The target is an HTH cro/C1-type domain-containing protein from Planctomycetota, possibly a single domain of it.

Target sequence: MTIERNLGEQPLARLLIQLELSPAQLVRASTEQLNHKMVSRATKGRRLTPSVQGKVLRALNAASGREFQLGQLFTYGPPPRAIGE

Starting design: NEEEEEEEYEEEEEGWSISEAIEDIRDSIMDVIRLIIKIIRSGGSEEEREYLRKKIKFTISMIIEIILELLKSQ

Predicted starting complex, target first:
Amino acid sequence: MTIERNLGEQPLARLLIQLELSPAQLVRASTEQLNHKMVSRATKGRRLTPSVQGKVLRALNAASGREFQLGQLFTYGPPPRAIGE
Amino acid sequence: NEEEEEEEYEEEEEGWSISEAIEDIRDSIMDVIRLIIKIIRSGGSEEEREYLRKKIKFTISMIIEIILELLKSQ
Repeated sequence: MTIERNLGEQPLARLLIQLELSPAQLVRASTEQLNHKMVSRATKGRRLTPSVQGKVLRALNAASGREFQLGQLFTYGPPPRAIGE
Repeated sequence: NEEEEEEEYEEEEEGWSISEAIEDIRDSIMDVIRLIIKIIRSGGSEEEREYLRKKIKFTISMIIEIILELLKSQ
């Protein structure tokens, strides 16, 4: 059976794959109790609340040492604010 | 503020059900299969093949963690 993913993989998924960061590395970098269900849903285009999106972003930045922004991870989140939430 | 805190906590507290875990695992495998087919049909570049290799490793890692998390939440 073929399943079309209209939202497709989120940009987060491509970033994790290209950076070679595993889901476990992302979860371990979190201080906000990110879990693998959240990571799975984040990569597959399941709608996340802004709060959970932020947890994923902070974990990614901690794990990678980079300063990504929300719009680089998700196709559906609110636009970045002036101060960079 | 009562923004979306309840939804966020609800997701965390739910944990995995068996059907949720199977669905996510199936979707992960299907994403890899679709990429394999695309690369075979298009004569994928070295970069596309390298990305596939990384995606397979990522997918295996995710499936393992989903299964372990499911077992923990049951």

The binder has three helices. Its acidic first and second helices, and the loop between them, face target K37, M38, S40, R41 and K44. Its third helix lies across target I17, P23 and H36. Every structure and outcome here is computed rather than measured. Each candidate is made from, and compared with, the best design so far, called the template.

What comes of E to Q at position 8, Y to W at 51, K to R at 55 and F to L at 58? Binder E8 and K55 pair with target K55 and E9 respectively, Y51 touches target R14, I17 and Q18, and F58 covers target L16, I17, S22 and P23. The candidate is predicted to bind far more weakly. The pose shifts, Q8 has no steady partner, and L58 leaves target L16 and S22, though R55 keeps its salt bridge. The lost charge and lost ring may both contribute.

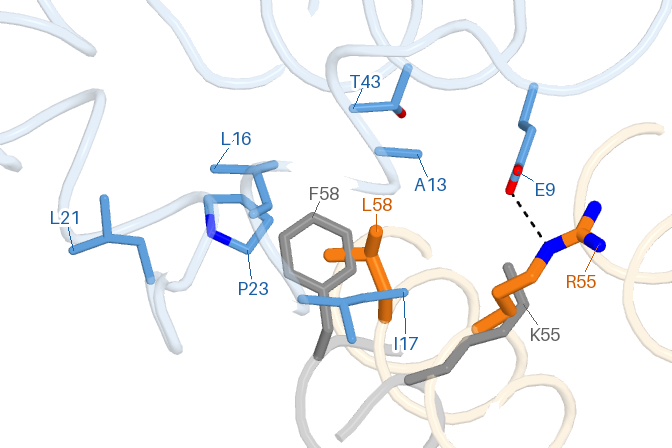
F to L at position 58 and K to R at 55 near target E9, I17 and P23, with old side chains gray, new ones orange and target residues blue. Each close-up shows one of several predicted models, with close polar atoms joined by dashes; the description keeps to bonds found in a majority of the models.

How about W to Y at position 16 with F to W at 58? Binder W16 rests on target K37 and S40, and F58 on the patch around target P23. The pair is predicted to strengthen binding and becomes the template. Y16 hydrogen-bonds to target S40, while W58 reaches target V39 and T43 and hydrogen-bonds to the backbone of L21. Tryptophan plausibly fills the patch better and adds an NH donor, but the two substitutions share the credit.

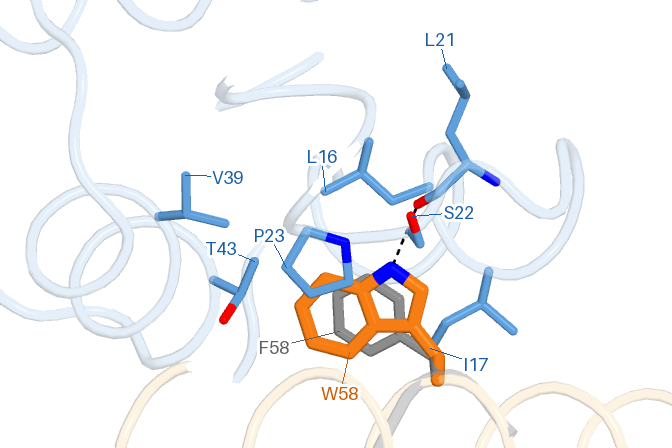
F to W at position 58 among target L16, I17, L21, P23, V39 and T43.

What follows from E to T at position 8, E to I at 23, W to M at 58 and E to G at 65? Binder E8 now contacts target R47 and L48, E23 pairs with target R46, W58 fills its patch, and E65 touches target H36. The set is predicted to be severely damaging. M58 loses target V39, T43 and the backbone hydrogen bond, and the other new residues make little contact. A thin, flexible methionine probably cannot replace the broad ring.

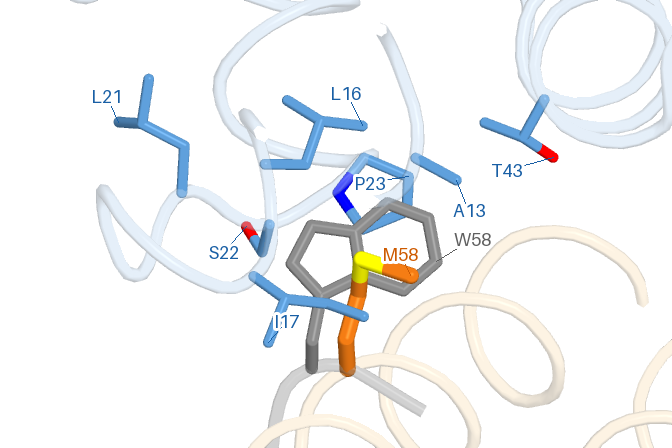
W to M at position 58 beside target L16, I17, L21 and P23.

What about E to D at position 8, E to L at 12, E to Y at 13 and D to S at 31? Binder E8 contacts target R47 and L48, E12 grazes target M38, E13 has no steady partner, and D31 sits near the like-charged target E9. This candidate outperforms in silico, and all four substitutions enter the template. D8 makes little contact, but L12 nestles among target K37, M38, R41 and V52, Y13 engages target M38 and K55, and S31 hydrogen-bonds to target E9. Covering the methionine and relieving charge repulsion are both likely benefits.

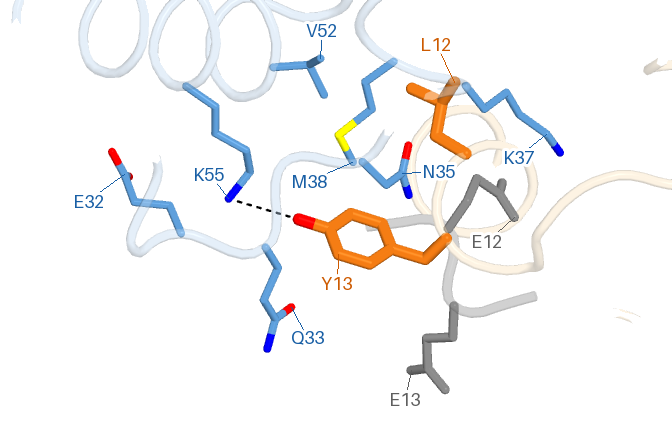
E to L at position 12 and E to Y at 13 near target K37, M38, V52 and K55.

How does the binder take Y to V at position 16 and D to F at 27? Y16 lies against target K37, and D27 forms a salt bridge with target K44. It is predicted to bind more weakly. V16 hardly reaches the lysine, and F27 touches target K44 without pairing with its charge. Either loss could explain the drop.

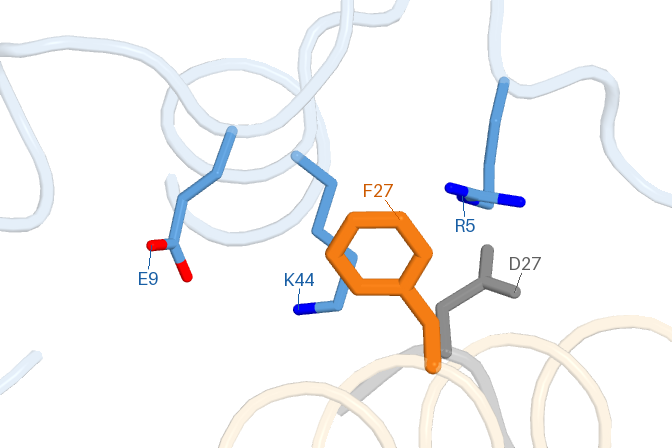
D to F at position 27 with target R5, E9 and K44.

Do E to S at position 11 and Y to F at 51 make a difference? Binder E11 hydrogen-bonds through its backbone to target K37, and Y51 touches target R14, I17 and Q18. Both are predicted to be tolerated, with no clear gain, so the template stays. These contacts all survive, suggesting that neither the acid nor the hydroxyl is needed.

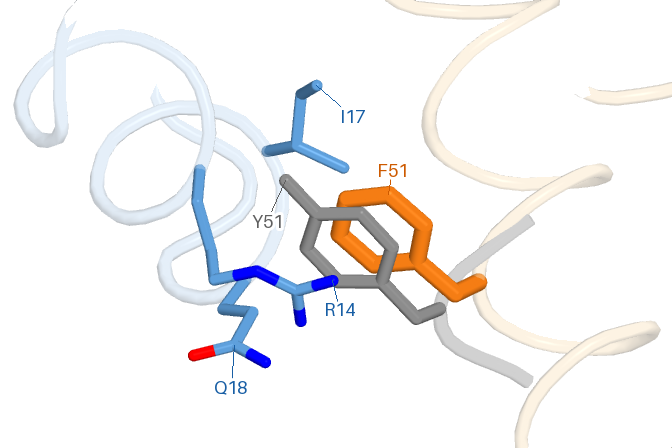
Y to F at position 51 against target R14, I17 and Q18.

What happens with D to T at position 8, L to Y at 12, K to D at 54 and K to P at 55? Binder D8 brushes target R47, L12 sits by target M38, K54 touches target E20, and K55 pairs with target E9. The candidate underperforms badly in silico. The pose shifts, the salt bridge to target E9 goes, and the binder's backbone hydrogen bonds to target K37 disappear. Proline probably disturbs the third helix, and tyrosine may be too bulky for the leucine's site.

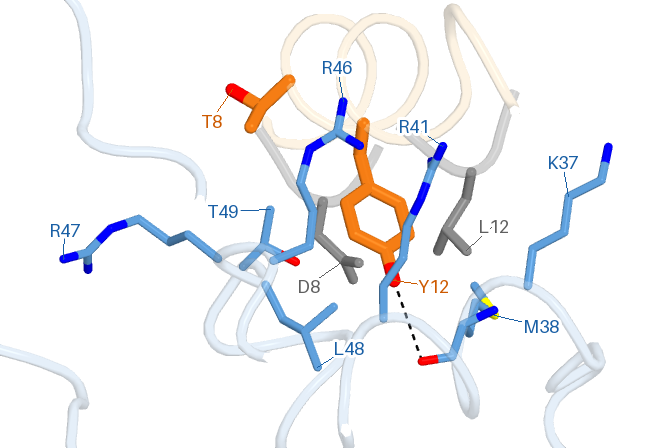
L to Y at position 12 and D to T at 8 near target M38, R41 and L48, with the old binder laid onto the new pose.

And D to E at position 8, Y to I at 16, K to I at 57 and S to T at 61? Binder Y16 rests on target K37, D8 and S61 skim target R47 and P23, and K57 has no steady partner. The combination is predicted to weaken binding. I16 only grazes target K37, the other new residues add little, and binder D24 loses target R41. As with valine, a branched side chain at 16 seems a poor substitute for a ring.

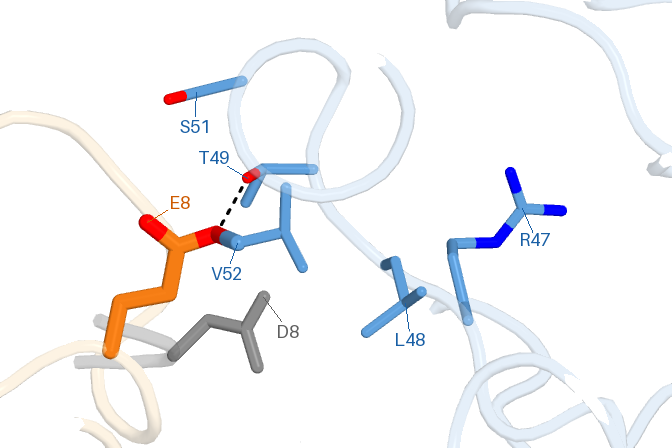
D to E at position 8 near target R47, L48 and T49.

Where do D to A at position 27, K to R at 54, K to L at 55 and E to D at 65 lead? Binder D27 and K55 pair with target K44 and E9, while K54 and E65 touch target E20 and H36. Binding is predicted to weaken sharply. R54 gains a salt bridge to target E20 and D65 a hydrogen bond to target H36, but A27 and L55 cannot pair with charges. The old salt bridges may be worth more than the new contacts.

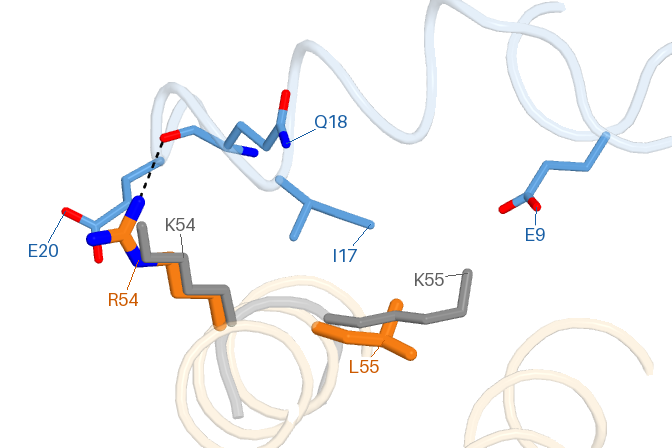
K to R at position 54 and K to L at 55 near target E9, I17, Q18 and E20.

What is the effect of D to E at position 8, E to L at 11, E to R at 20 and W to R at 58? Binder D8 brushes target R47, E11 and E20 hold target K37, and W58 covers the patch around target P23. The set is predicted to be highly damaging. No reliable pose emerges, so new contacts cannot be read. Arginine would plausibly repel the lysine from position 20 and put charge into a greasy patch at 58.

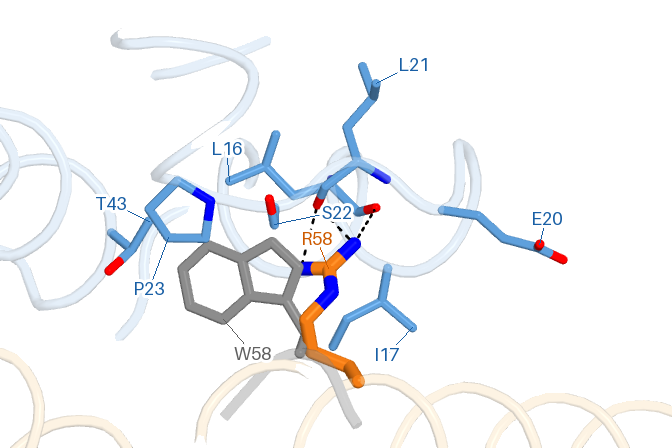
W to R at position 58 with target L16, I17, L21 and P23.

How do Y to M at position 13, Y to W at 16, K to W at 55 and E to H at 69 fare? Binder Y13 engages target M38 and K55, Y16 touches target K37, K55 pairs with target E9, and E69 skims target N35 and H36. The candidate is predicted to bind much more weakly. W16 spreads over target H36, K37 and S40, but M13 loses target K55, W55 forms no salt bridge, and H69 has no steady partner. The extra packing apparently cannot repay the lost polar contacts.

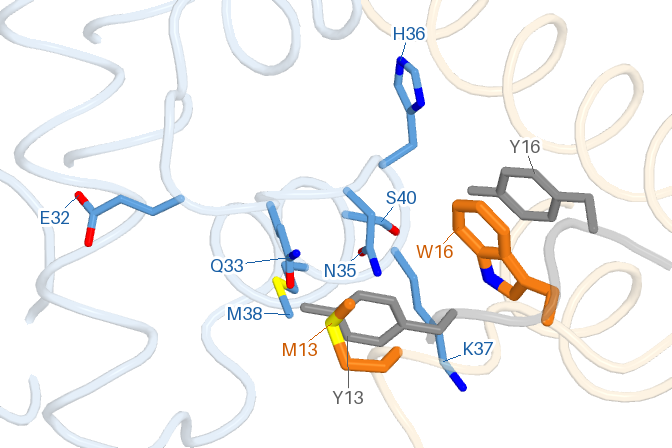
Y to M at position 13 and Y to W at 16 near target H36, K37, M38 and S40.

What of E to N at position 11, Y to S at 16, E to Q at 23 and K to R at 54? Binder E11 and Y16 contact target K37, E23 now pairs with target R5, and K54 touches target E20. This set underperforms by a wide margin in silico. R54 again gains a salt bridge, but S16 and Q23 lose their partners, and N11 and binder G15 let go of target K37. The grip around that lysine seems to unravel.

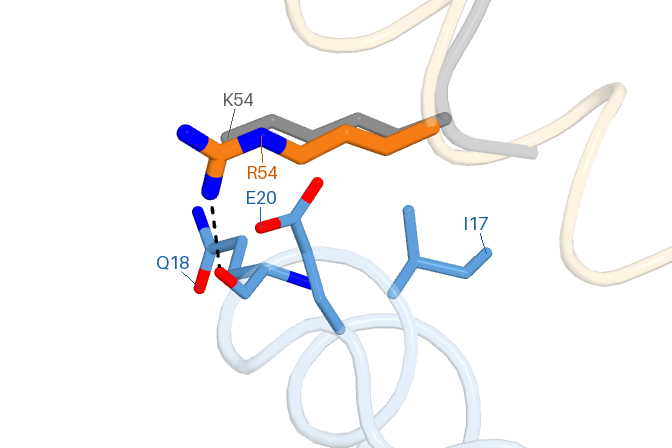
K to R at position 54 beside target I17, Q18 and E20.

What if Y to F at position 51 comes with E to D at 69? Binder Y51 lies on target R14, I17 and Q18, and E69 skims target N35 and H36. Predicted binding is essentially unchanged, and the template stands. F51 keeps the same neighbours and D69 remains marginal, which again suggests the hydroxyl at 51 is dispensable.

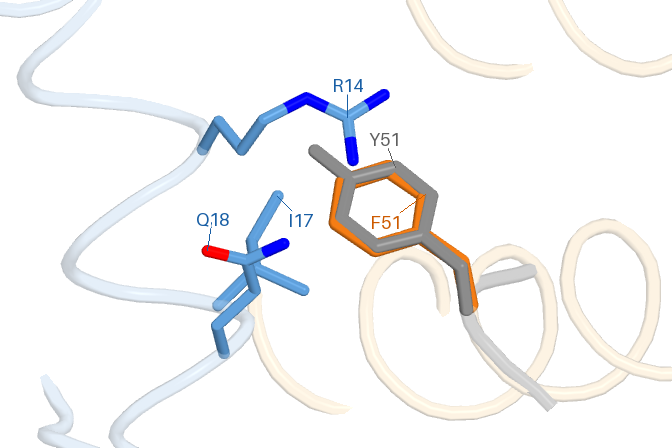
Y to F at position 51 with target R14, I17 and Q18.

How does E to S at position 11 go with S to A at 28? Binder E11 holds target K37 through its backbone, and S28 has no steady partner. The candidate performs on a par with the template in silico and is not carried forward. S11 keeps the backbone bond and adds another hydrogen bond to the same lysine, to no evident benefit, while A28 stays out of the interface.

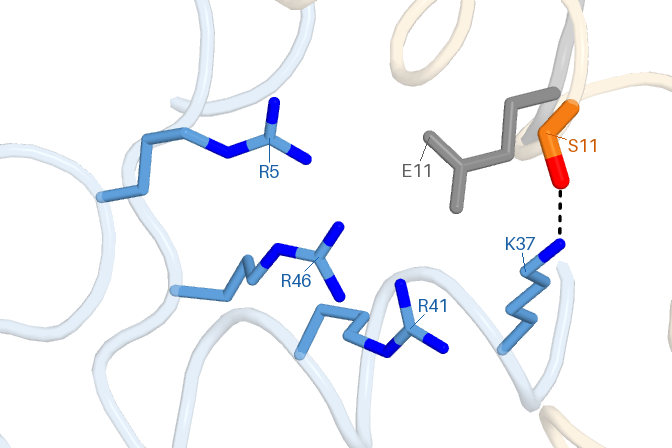
E to S at position 11 near target K37, R41 and R46.

What results from E to Q at position 4, E to D at 5, D to N at 24 and E to R at 65? Binder E4, E5 and E65 lie by target I3, T49 and H36, while D24 hydrogen-bonds to target S40 and pairs with R41 and K44. The substitutions are predicted to weaken binding greatly. The complex has no trustworthy pose. Neutralizing D24 is a plausible cause, though the other changes cannot be excluded.

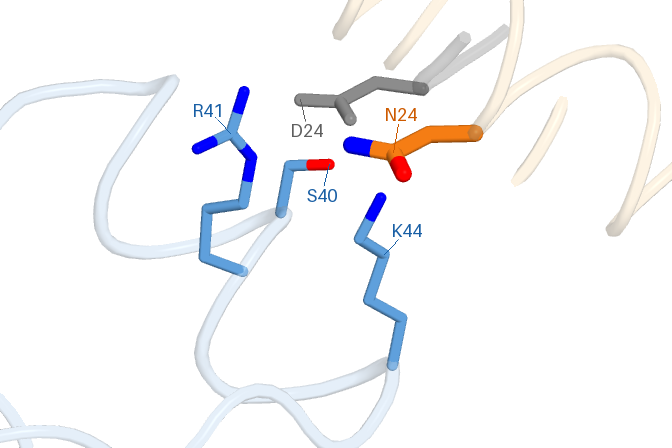
D to N at position 24 near target S40, R41 and K44, with the variant laid onto the earlier design's pose.

How about E to F at position 4, L to Q at 12, Y to W at 51 and S to G at 61? Binder E4 touches target I3, L12 sits by target M38, Y51 lies on target I17 and its neighbours, and S61 grazes target P23. The candidate underperforms in silico. W51 keeps its contacts, but F4 has no steady partner, and Q12 leaves target K37, M38 and R41 for L48 and T49. A polar side chain probably suits the leucine's site less well.

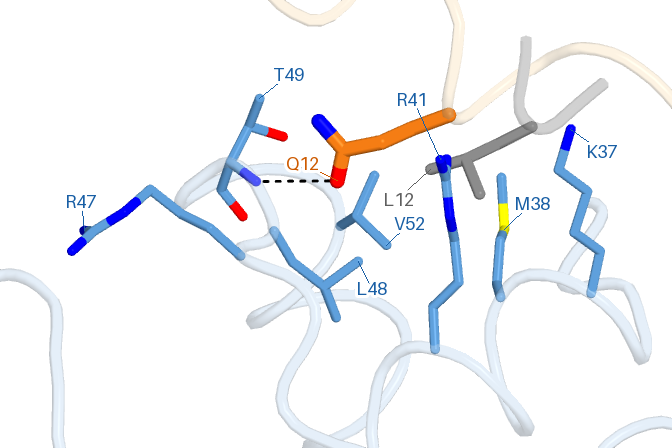
L to Q at position 12 among target M38, R41, L48, T49 and V52.

What do E to L at position 4, G to N at 15, D to E at 27 and K to D at 54 bring? Binder E4 touches target I3, G15 holds target K37 through its backbone, D27 pairs with target K44, and K54 touches target E20. The design is predicted to bind more weakly. N15 keeps the backbone bond, but L4 and D54 lose their partners, and E27 loses the salt bridge despite keeping its charge. Side-chain length may therefore matter at 27.

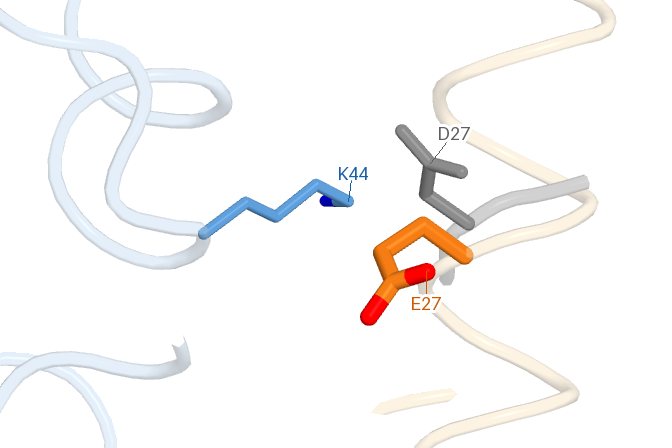
D to E at position 27 beside target K44.

What happens on changing E to R at positions 4 and 5, D to P at 27 and E to D at 65? Binder E4, E5 and E65 lie by target I3, T49 and H36, and D27 pairs with target K44. The changes are predicted to be very damaging. D65 hydrogen-bonds to the backbone of target A24, but R4, R5 and P27 make no steady contact. Proline likely distorts the second helix, and arginines may be unwelcome near this basic surface.

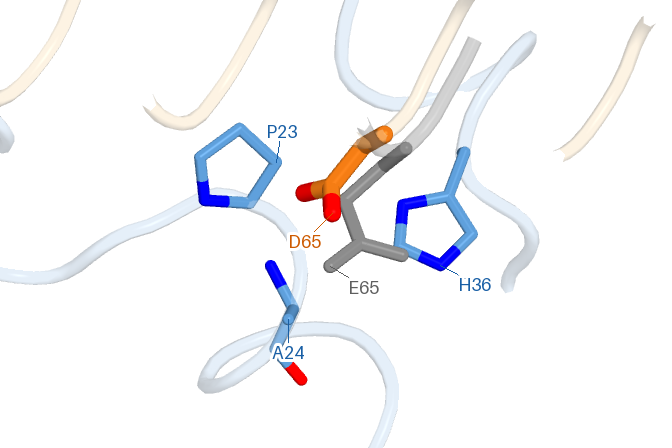
E to D at position 65 near target P23, A24 and H36.

And S to D at position 61 with E to A at 65? Binder S61 grazes target P23, and E65 rests on target H36. The pair is predicted to be tolerated without improving on the template. D61 touches target S22 and A65 still meets H36, so the acid at 65 appears unnecessary.

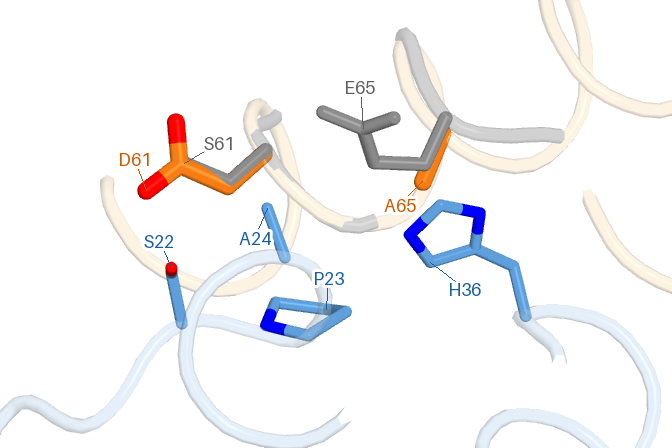
E to A at position 65 and S to D at 61 near target S22, P23 and H36.

The best design overall is the template carrying D8, L12, Y13, Y16, S31 and W58. It is predicted to bind more tightly than the starting design, with a confidently modelled interface.

Final design: NEEEEEEDYEELYEGYSISEAIEDIRDSIMSVIRLIIKIIRSGGSEEEREYLRKKIKWTISMIIEIILELLKSQ

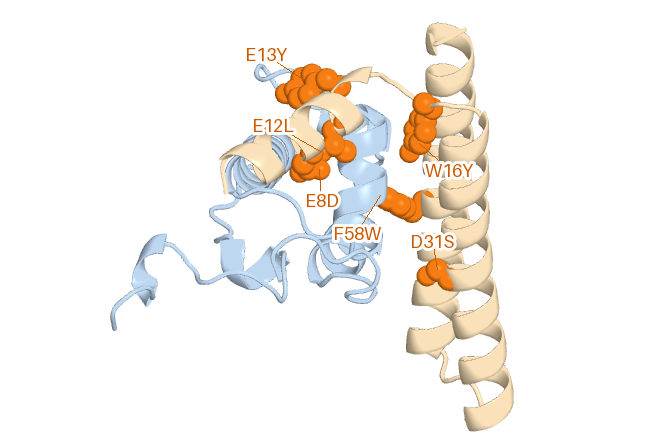
The whole final complex, with the target pale blue, the binder pale orange and side chains that differ from the start as orange spheres.

For this target, the predictions favor two well-covered hydrophobic sites flanked by matched charges, although substitutions always came in groups and single roles remain inferences. Binder position 58 favors tryptophan over target L16, I17 and P23, and positions 12 and 13 favor leucine and tyrosine around target M38. An aromatic ring suits position 16, against target K37, and either tyrosine or phenylalanine serves at 51. The favored charges are acids at binder 20, 24 and 27, facing target K37, R41 and K44, and lysine at 55, facing target E9, with a neutral serine at 31 nearby. Binder positions 11, 28, 61, 65 and 69 accept at least some changes. The predictions argue against smaller side chains at 16 or 58, neutralizing or reversing the paired charges, and proline within the helices.